# Side-chain replacements in a minibinder for an ArsR family regulator

The target is an ArsR family transcriptional regulator from Halobacteria.

Target sequence: MTEYERVETIAERAACSADGARNALTQLTEMGIATRRGSRPAKFRRNDSYFRWKRIETLADEHSLPELRERRAELIDEDAEFQAQFEVPDPNAVPSTQLADSDHETAHERLESLSRWRTVRYDIELVQDAITRAERRQRGDDGAGISA

Starting binder sequence: GPKLSKEDEIEIEKKVKEYSEAARKIFIYLLKQGLKDPNDPEGLAWIEKEAELVYAEAYPRFTPKLIKEFQEAKQ

Backbone model:
């Protein structure tokens, strides 16, 4: 999850003027691409719903249904491997005692592995939504008349 | 509203382009924060493609706002 940032910070990091950034961020917020919090100072970040929707659209546009289903199967297999590794069905069920093992290198590796597991879980949902979108698109294409 | 001079029209067009380019750059910045691999060439290419669409969408939205702003400043 990205942090809310002030206009000046975003302008510096995006390499544009403060005036340009202020006007652009206002416009991006109206377009649903960014979200605003506060007013003294106003802070902005990406709208996660917009980015999730764009990722789903891209997956559905750039991959066939068989490709999407294969990717989902691969992610489900990877999720099963993490379930076996952590001995729980869900990354939120991993006990904090398991993460606080005695040696720093092992703890770091576990946190990285847990982060990858959370990403796999998120990607399963994205790919499933892309499959659903692609299936609706096929029915819509077939339904240009009443499907026989 | 008040008639805009040729100099006003030139400045408006300059600002519309500046603001649209800022929107494109900020969009790229915001999307790159969400990449799993910040050096993923497919992810970066996708971001650049989408950013061009953002530029194109923002441009006509800045134009009337700036026209109105310049007209109001003359009153």
């Amino acid at each position: 999850m990205t942090e809310y940032e002030r206009v000046e910070t975003i302008a510096e990091r995006a390499a544009c003027s403060a005036d340009g950034a202020r006007n652009a961020l206002t416009q991006l917020t109206e377009m649903g691409i960014a979200t605003r919090r506060g007013s003294r100072p106003a802070k902005f970040r990406r709208n996660d719903s917009y980015f999730r929707w764009k990722r789903i659209e891209t997956l559905a546009d750039e991959h066939s249904l068989p490709e999407l289903r294969e990717r989902r199967a691969e992610l489900i297999d990877e999720d099963a491997e993490f379930q076996a590794q952590f001995e729980v069905p869900d990354p939120n069920a991993v006990p904090s005692t398991q993460l606080a093992d005695s040696d720093h290198e092992t703890a770091h590796e576990r946190l990285e592995s847990l982060s990858r597991w959370r990403t796999v879980r998120y990607d399963i949902e994205l790919v499933q939504d892309a499959i659903t979108r692609a299936e609706r698109r096929q029915r819509g294409d077939d339904g240009a008349g009443i499907s026989a | 509203g008040p008639k805009l001079s040729k100099e006003d029209e030139i400045e408006i067009e300059k600002k519309v382009k500046e603001y649209s380019e800022a929107a494109r750059k900020i969009f790229i910045y915001l999307l790159k924060q969400g990449l799993k691999d910040p050096n993923d060439p497919e992810g970066l290419a996708w971001i650049e493609k989408e950013a061009e669409l953002v530029y194109a969408e923002a441009y006509p939205r800045f134009t009337p706002k700036l026209i109105k702003e310049f007209q109001e400043a003359k009153q």

Every structure and binding outcome here is computed rather than measured.

## 1. I26F+F62V

If the binder carries I26F+F62V, does it bind more strongly?

Prediction: No, it binds far more weakly, and no reliable complex emerges. In the starting design, our running best, binder I26 nestles among target I10, C16, A21, L25 and L28, while binder F62 rests on target N23 and Q27. A ring may crowd the first site, or valine may underfill the second.

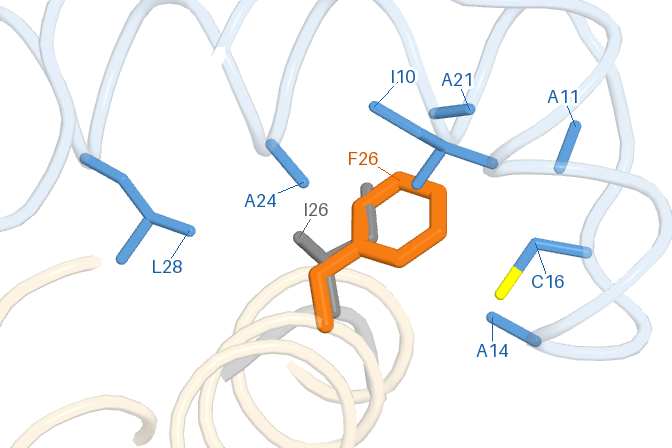
I26F, with the old side chain gray, the new one orange and target residues, including I10, C16, A21 and L28, blue. The close-ups each come from a single predicted structure, whose polar contacts are dashed; the text follows the consensus of the predictions, so the two can differ.

## 2. A22V

Is A22V tolerated without loss of affinity?

Prediction: Yes, affinity is about unchanged. Valine keeps alanine's contacts with target C16 and G20 and adds A24, while binder E18 loses its hydrogen bond to target S17. The extra bulk seems to fit without helping.

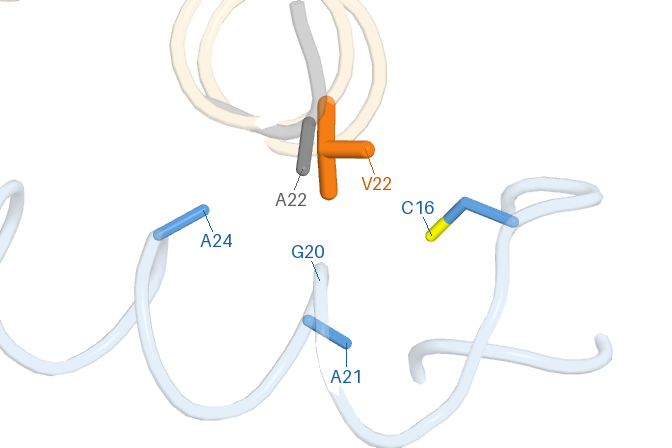
A22V beside target C16, G20, A21 and A24.

## 3. A58K

Is A58K a favourable change for binding?

Prediction: No, it is strongly unfavourable. This second-helix alanine grazes target Q27 and M31, whereas lysine finds no stable partner. Binder Y19, A23 and Y29 also lose contacts, suggesting that the long, charged chain disturbs how the first helix sits.

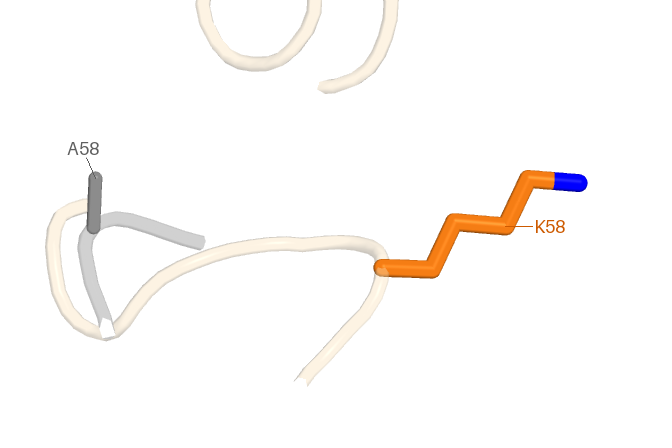
A58K, with the old binder overlaid on the new pose and no target residue near enough to draw.

## 4. A23K+R61L

Would A23K+R61L strengthen binding?

Prediction: No, binding stays about the same. Lysine keeps alanine's contact with target L28, reaches A24 and hydrogen-bonds to Q27. Leucine gives up arginine's contact with target M31, and binder K65 loses its own bond to target Q27, so gains and losses may cancel.

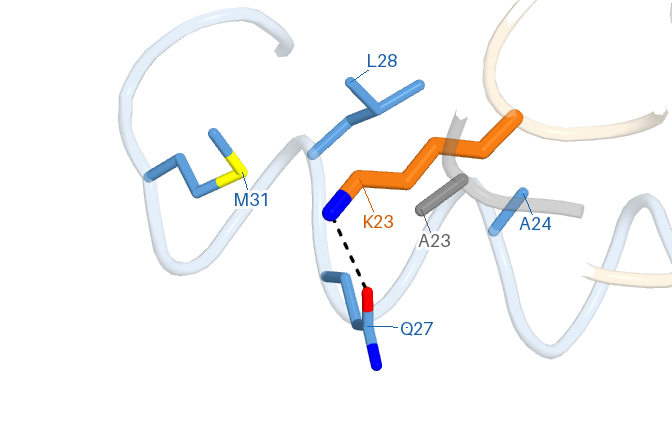
A23K beside target A24, Q27, L28 and M31.

## 5. Y19N+A51G

Can the binder take Y19N+A51G without losing affinity?

Prediction: Yes, affinity holds roughly level. Tyrosine lies across target D19, G20 and N23 and hydrogen-bonds to D19. The shorter asparagine reaches only target N23, where its hydrogen bond may compensate. Binder position 51 has no lasting target contact either way.

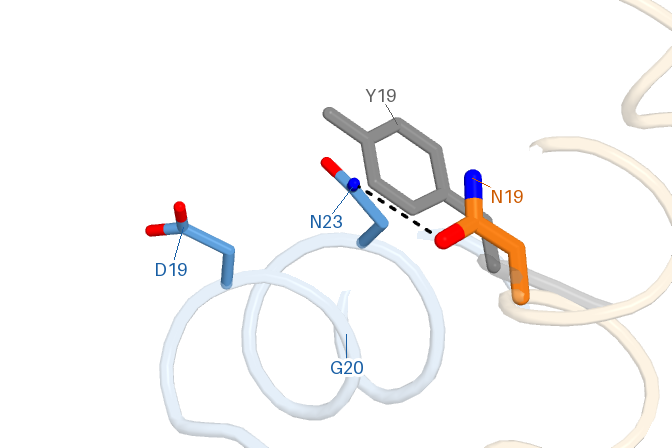
Y19N beside target D19, G20 and N23.

## 6. E50R

Could you say whether E50R favours binding?

Prediction: It is neutral. A salt bridge with target K54 gives way to neighbouring positive charges, while binder K15 gains a bridge to target D19. The original ion pair appears dispensable.

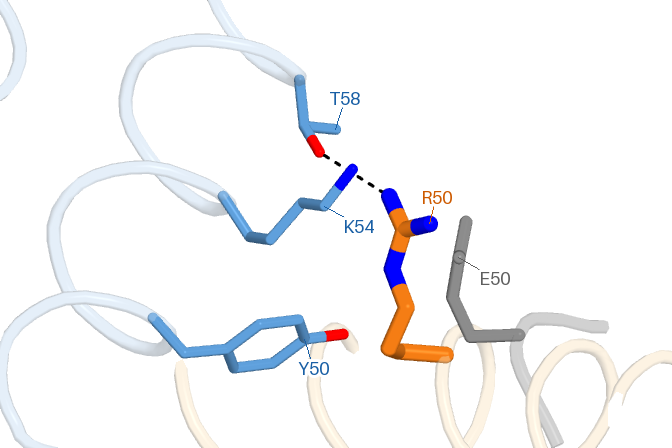
E50R beside target Y50, K54 and T58.

## 7. I26R+G34W

Does binding get stronger with I26R+G34W?

Prediction: No, it weakens greatly, and the binder cannot be placed with confidence. Arginine brings length and charge to isoleucine's hydrophobic pocket, while tryptophan replaces a glycine that only brushes target R46. Either could be responsible.

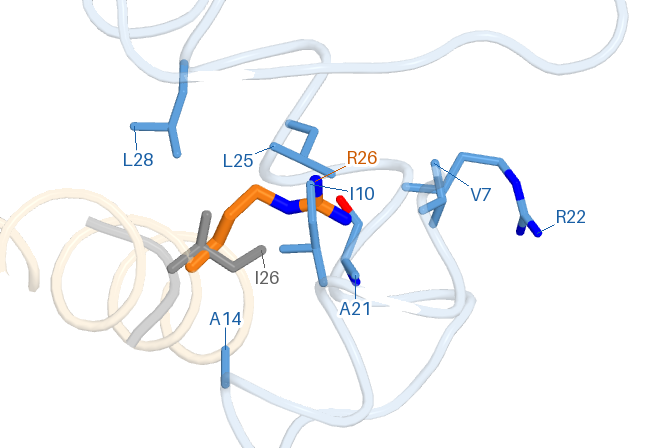
I26R overlaid on the earlier design's pose, among target residues including I10, A21, R22 and L25.

## 8. I26W+Q33D

Does affinity survive I26W+Q33D intact?

Prediction: No, affinity falls. Tryptophan loses isoleucine's contacts with target C16 and A21, reaching M1, A34 and R45 instead. Binder position 33 switches from target T2 to M1, and binder Y29 loses its hold on target E5 and I10. The large ring may fit the pocket poorly, though its effect is not isolated.

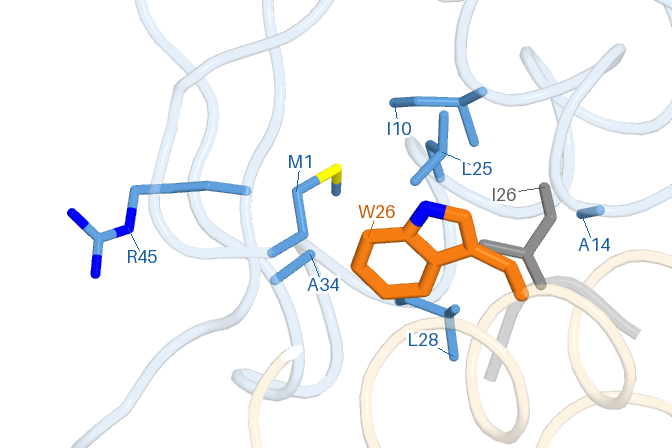
I26W among target residues including M1, I10, L25, A34 and R45.

## 9. L31V+G34Y

Is L31V+G34Y good for binding?

Prediction: It is neither good nor harmful. Valine, like leucine, touches target F51, and tyrosine settles against target R46, which glycine hardly reaches. Binder Q33 loses contact with target T2, possibly offsetting that gain.

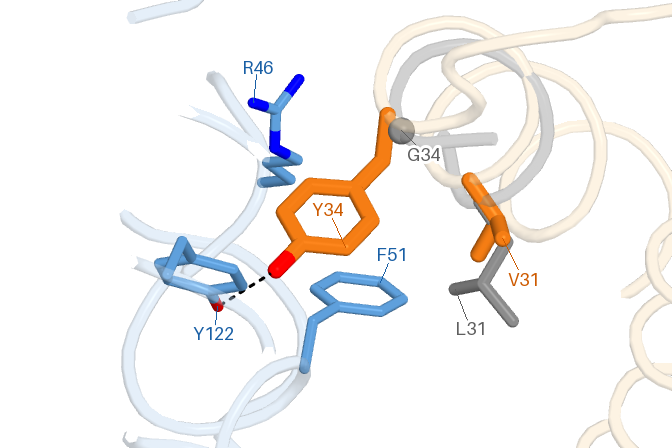
L31V+G34Y with target R46, F51 and Y122.

## 10. I26E

Is I26E tolerated without weakening binding?

Prediction: Yes, binding is about unchanged. Glutamate keeps isoleucine's pocket contacts except target L28 and hydrogen-bonds to the backbone of target L25. Burying charge is usually costly, so this suggests that size matters more here than strict hydrophobicity.

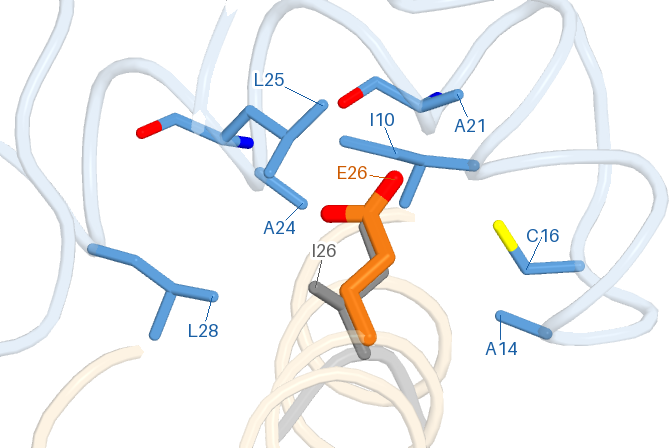
I26E among target residues including I10, C16, A21 and L25.

## 11. K36R+E57W

Would the binder hold more tightly with K36R+E57W?

Prediction: No, it holds about as before. Binder loop position 36 trades a salt bridge with target D123 for packing against T119 and Y122. Tryptophan touches target M31, as glutamate does. The starting design remains the running best.

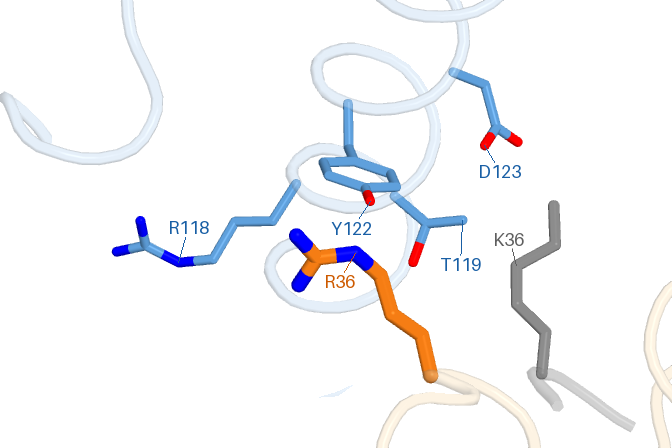
K36R beside target R118, T119, Y122 and D123.

## 12. L31Y+K36F

Would you call L31Y+K36F favourable for binding?

Prediction: Yes, it is favourable, and both replacements enter the running best. Tyrosine keeps leucine's contact with target F51 and hydrogen-bonds to target R55 and, through its backbone, R46. Phenylalanine gives up the bridge to target D123 to lie against R118 and Y122, its backbone bonding to S115. Those broad side chains plausibly suit an aromatic partner, but the gain belongs to the pair of replacements.

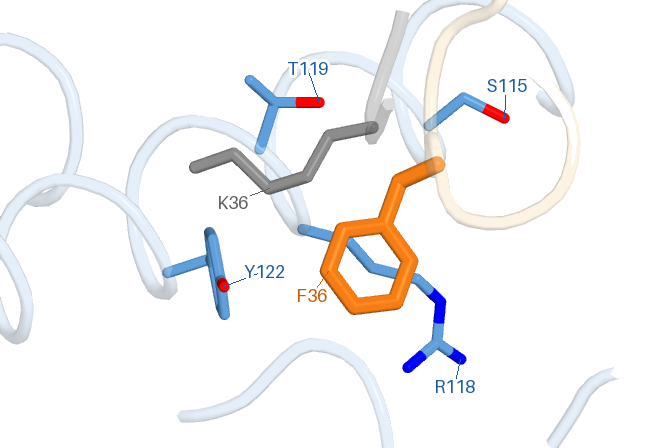
K36F beside target S115, R118, T119 and Y122, with the old binder overlaid on the new pose.

## 13. L30F

If the new running best carries L30F, does binding strengthen?

Prediction: No, it weakens. Phenylalanine retains leucine's contacts with target R46 and F51 and adds I10, L25 and R45. However, binder F36 loses its bond to target S115 and its packing on R118, and binder Q33 its bond to target E5. Extra local contact may cost fit elsewhere.

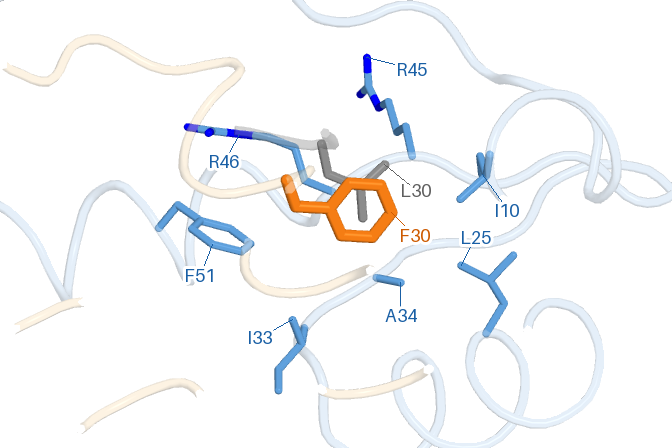
L30F among target residues including I10, L25, R45, R46 and F51.

## 14. Y19N+L30F

Is affinity preserved with Y19N+L30F?

Prediction: No, it drops. Asparagine again keeps only target N23, phenylalanine makes the same added contacts, and binder Q33 and F36 again lose hydrogen bonds. Since L30F alone also does worse, it is the likelier cause.

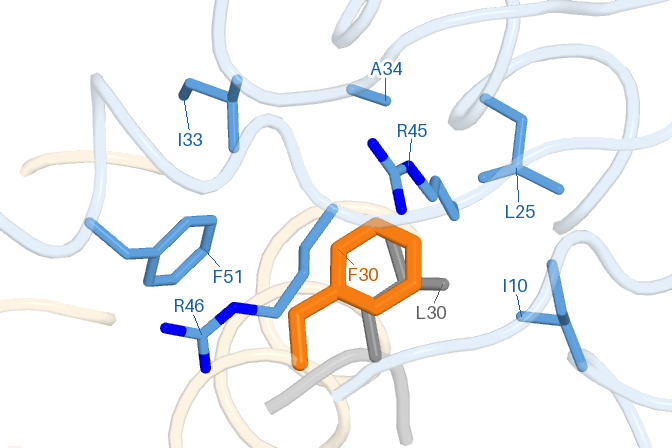
L30F in the paired design, with target residues including I10, L25, R46 and F51.

## 15. Y31G

Would Y31G make binding stronger?

Prediction: Yes, binding strengthens, and glycine joins F36 in the running best. Tyrosine's hydrogen bonds to target R46 and R55 disappear, and glycine only skims R46 and F51. Binder W46 gains contact with target F51, so removing bulk may let neighbours settle, though the contacts do not fully explain the gain.

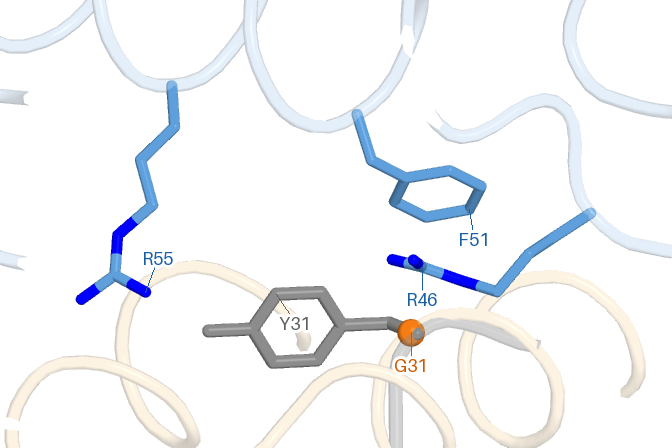
Y31G beside target R46, F51 and R55.

## 16. L30F+F36K

Can this running best accept L30F+F36K without losing affinity?

Prediction: Yes, affinity is about the same, and neither replacement is kept. Binder F30 again adds target I10, L25 and R45, while lysine keeps the loop's contacts with target R118, T119 and Y122. Binder G31 might leave room for the larger neighbour, but this pair cannot establish that.

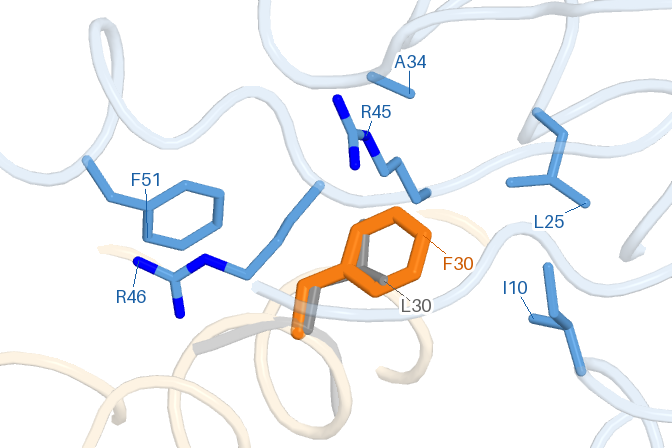
L30F with target I10, L25, A34, R45, R46 and F51.

## 17. W46E

Is W46E a favourable replacement for binding?

Prediction: No, it is unfavourable. Tryptophan spans target F51, K54, R55 and T58 and hydrogen-bonds to T58, which glutamate scarcely reaches. Negative charge near this basic patch apparently cannot substitute for a broad ring.

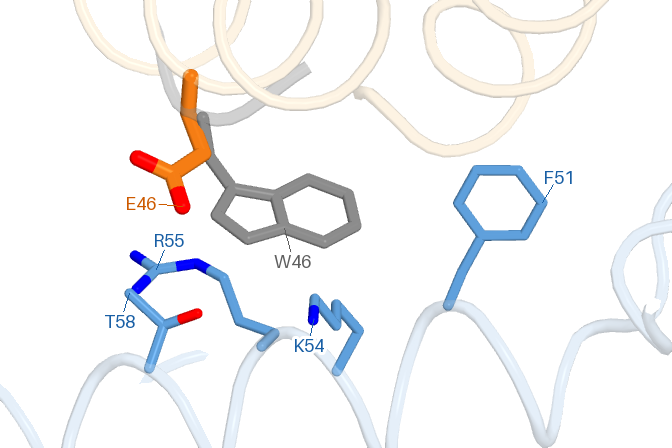
W46E beside target F51, K54, R55 and T58.

## What does this target want?

The best design is the starting binder with L31G+K36F, and it is predicted to bind far better than the start.

Final sequence: GPKLSKEDEIEIEKKVKEYSEAARKIFIYLGKQGLFDPNDPEGLAWIEKEAELVYAEAYPRFTPKLIKEFQEAKQ

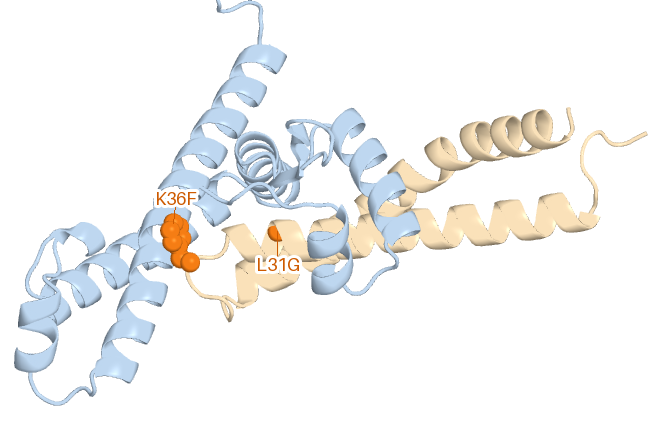
The final complex, with the target pale blue, the binder pale orange and L31G+K36F marked by orange spheres.

In the model, the binder's first helix seats I26 in a hydrophobic pocket, Y29 against target E5 and R13, and L30 against target R46 and F51. Its loop meets target R118, T119 and Y122, and its second helix lays W46 across the patch around target K54.

On the binder, the predictions favour tryptophan over glutamate at 46, glycine over tyrosine at 31, alanine over lysine at 58 and, apparently, a medium-sized side chain at 26. Phenylalanine suits 36, although lysine does about as well alongside F30 and G31. Positions 19, 22, 23, 50, 57 and 61 tolerate the replacements tried.

The predictions argue against long or bulky residues at binder position 26, though each is tested only with a second replacement. Leucine is the safer choice at 30, where phenylalanine touches more of the target yet never improves predicted binding.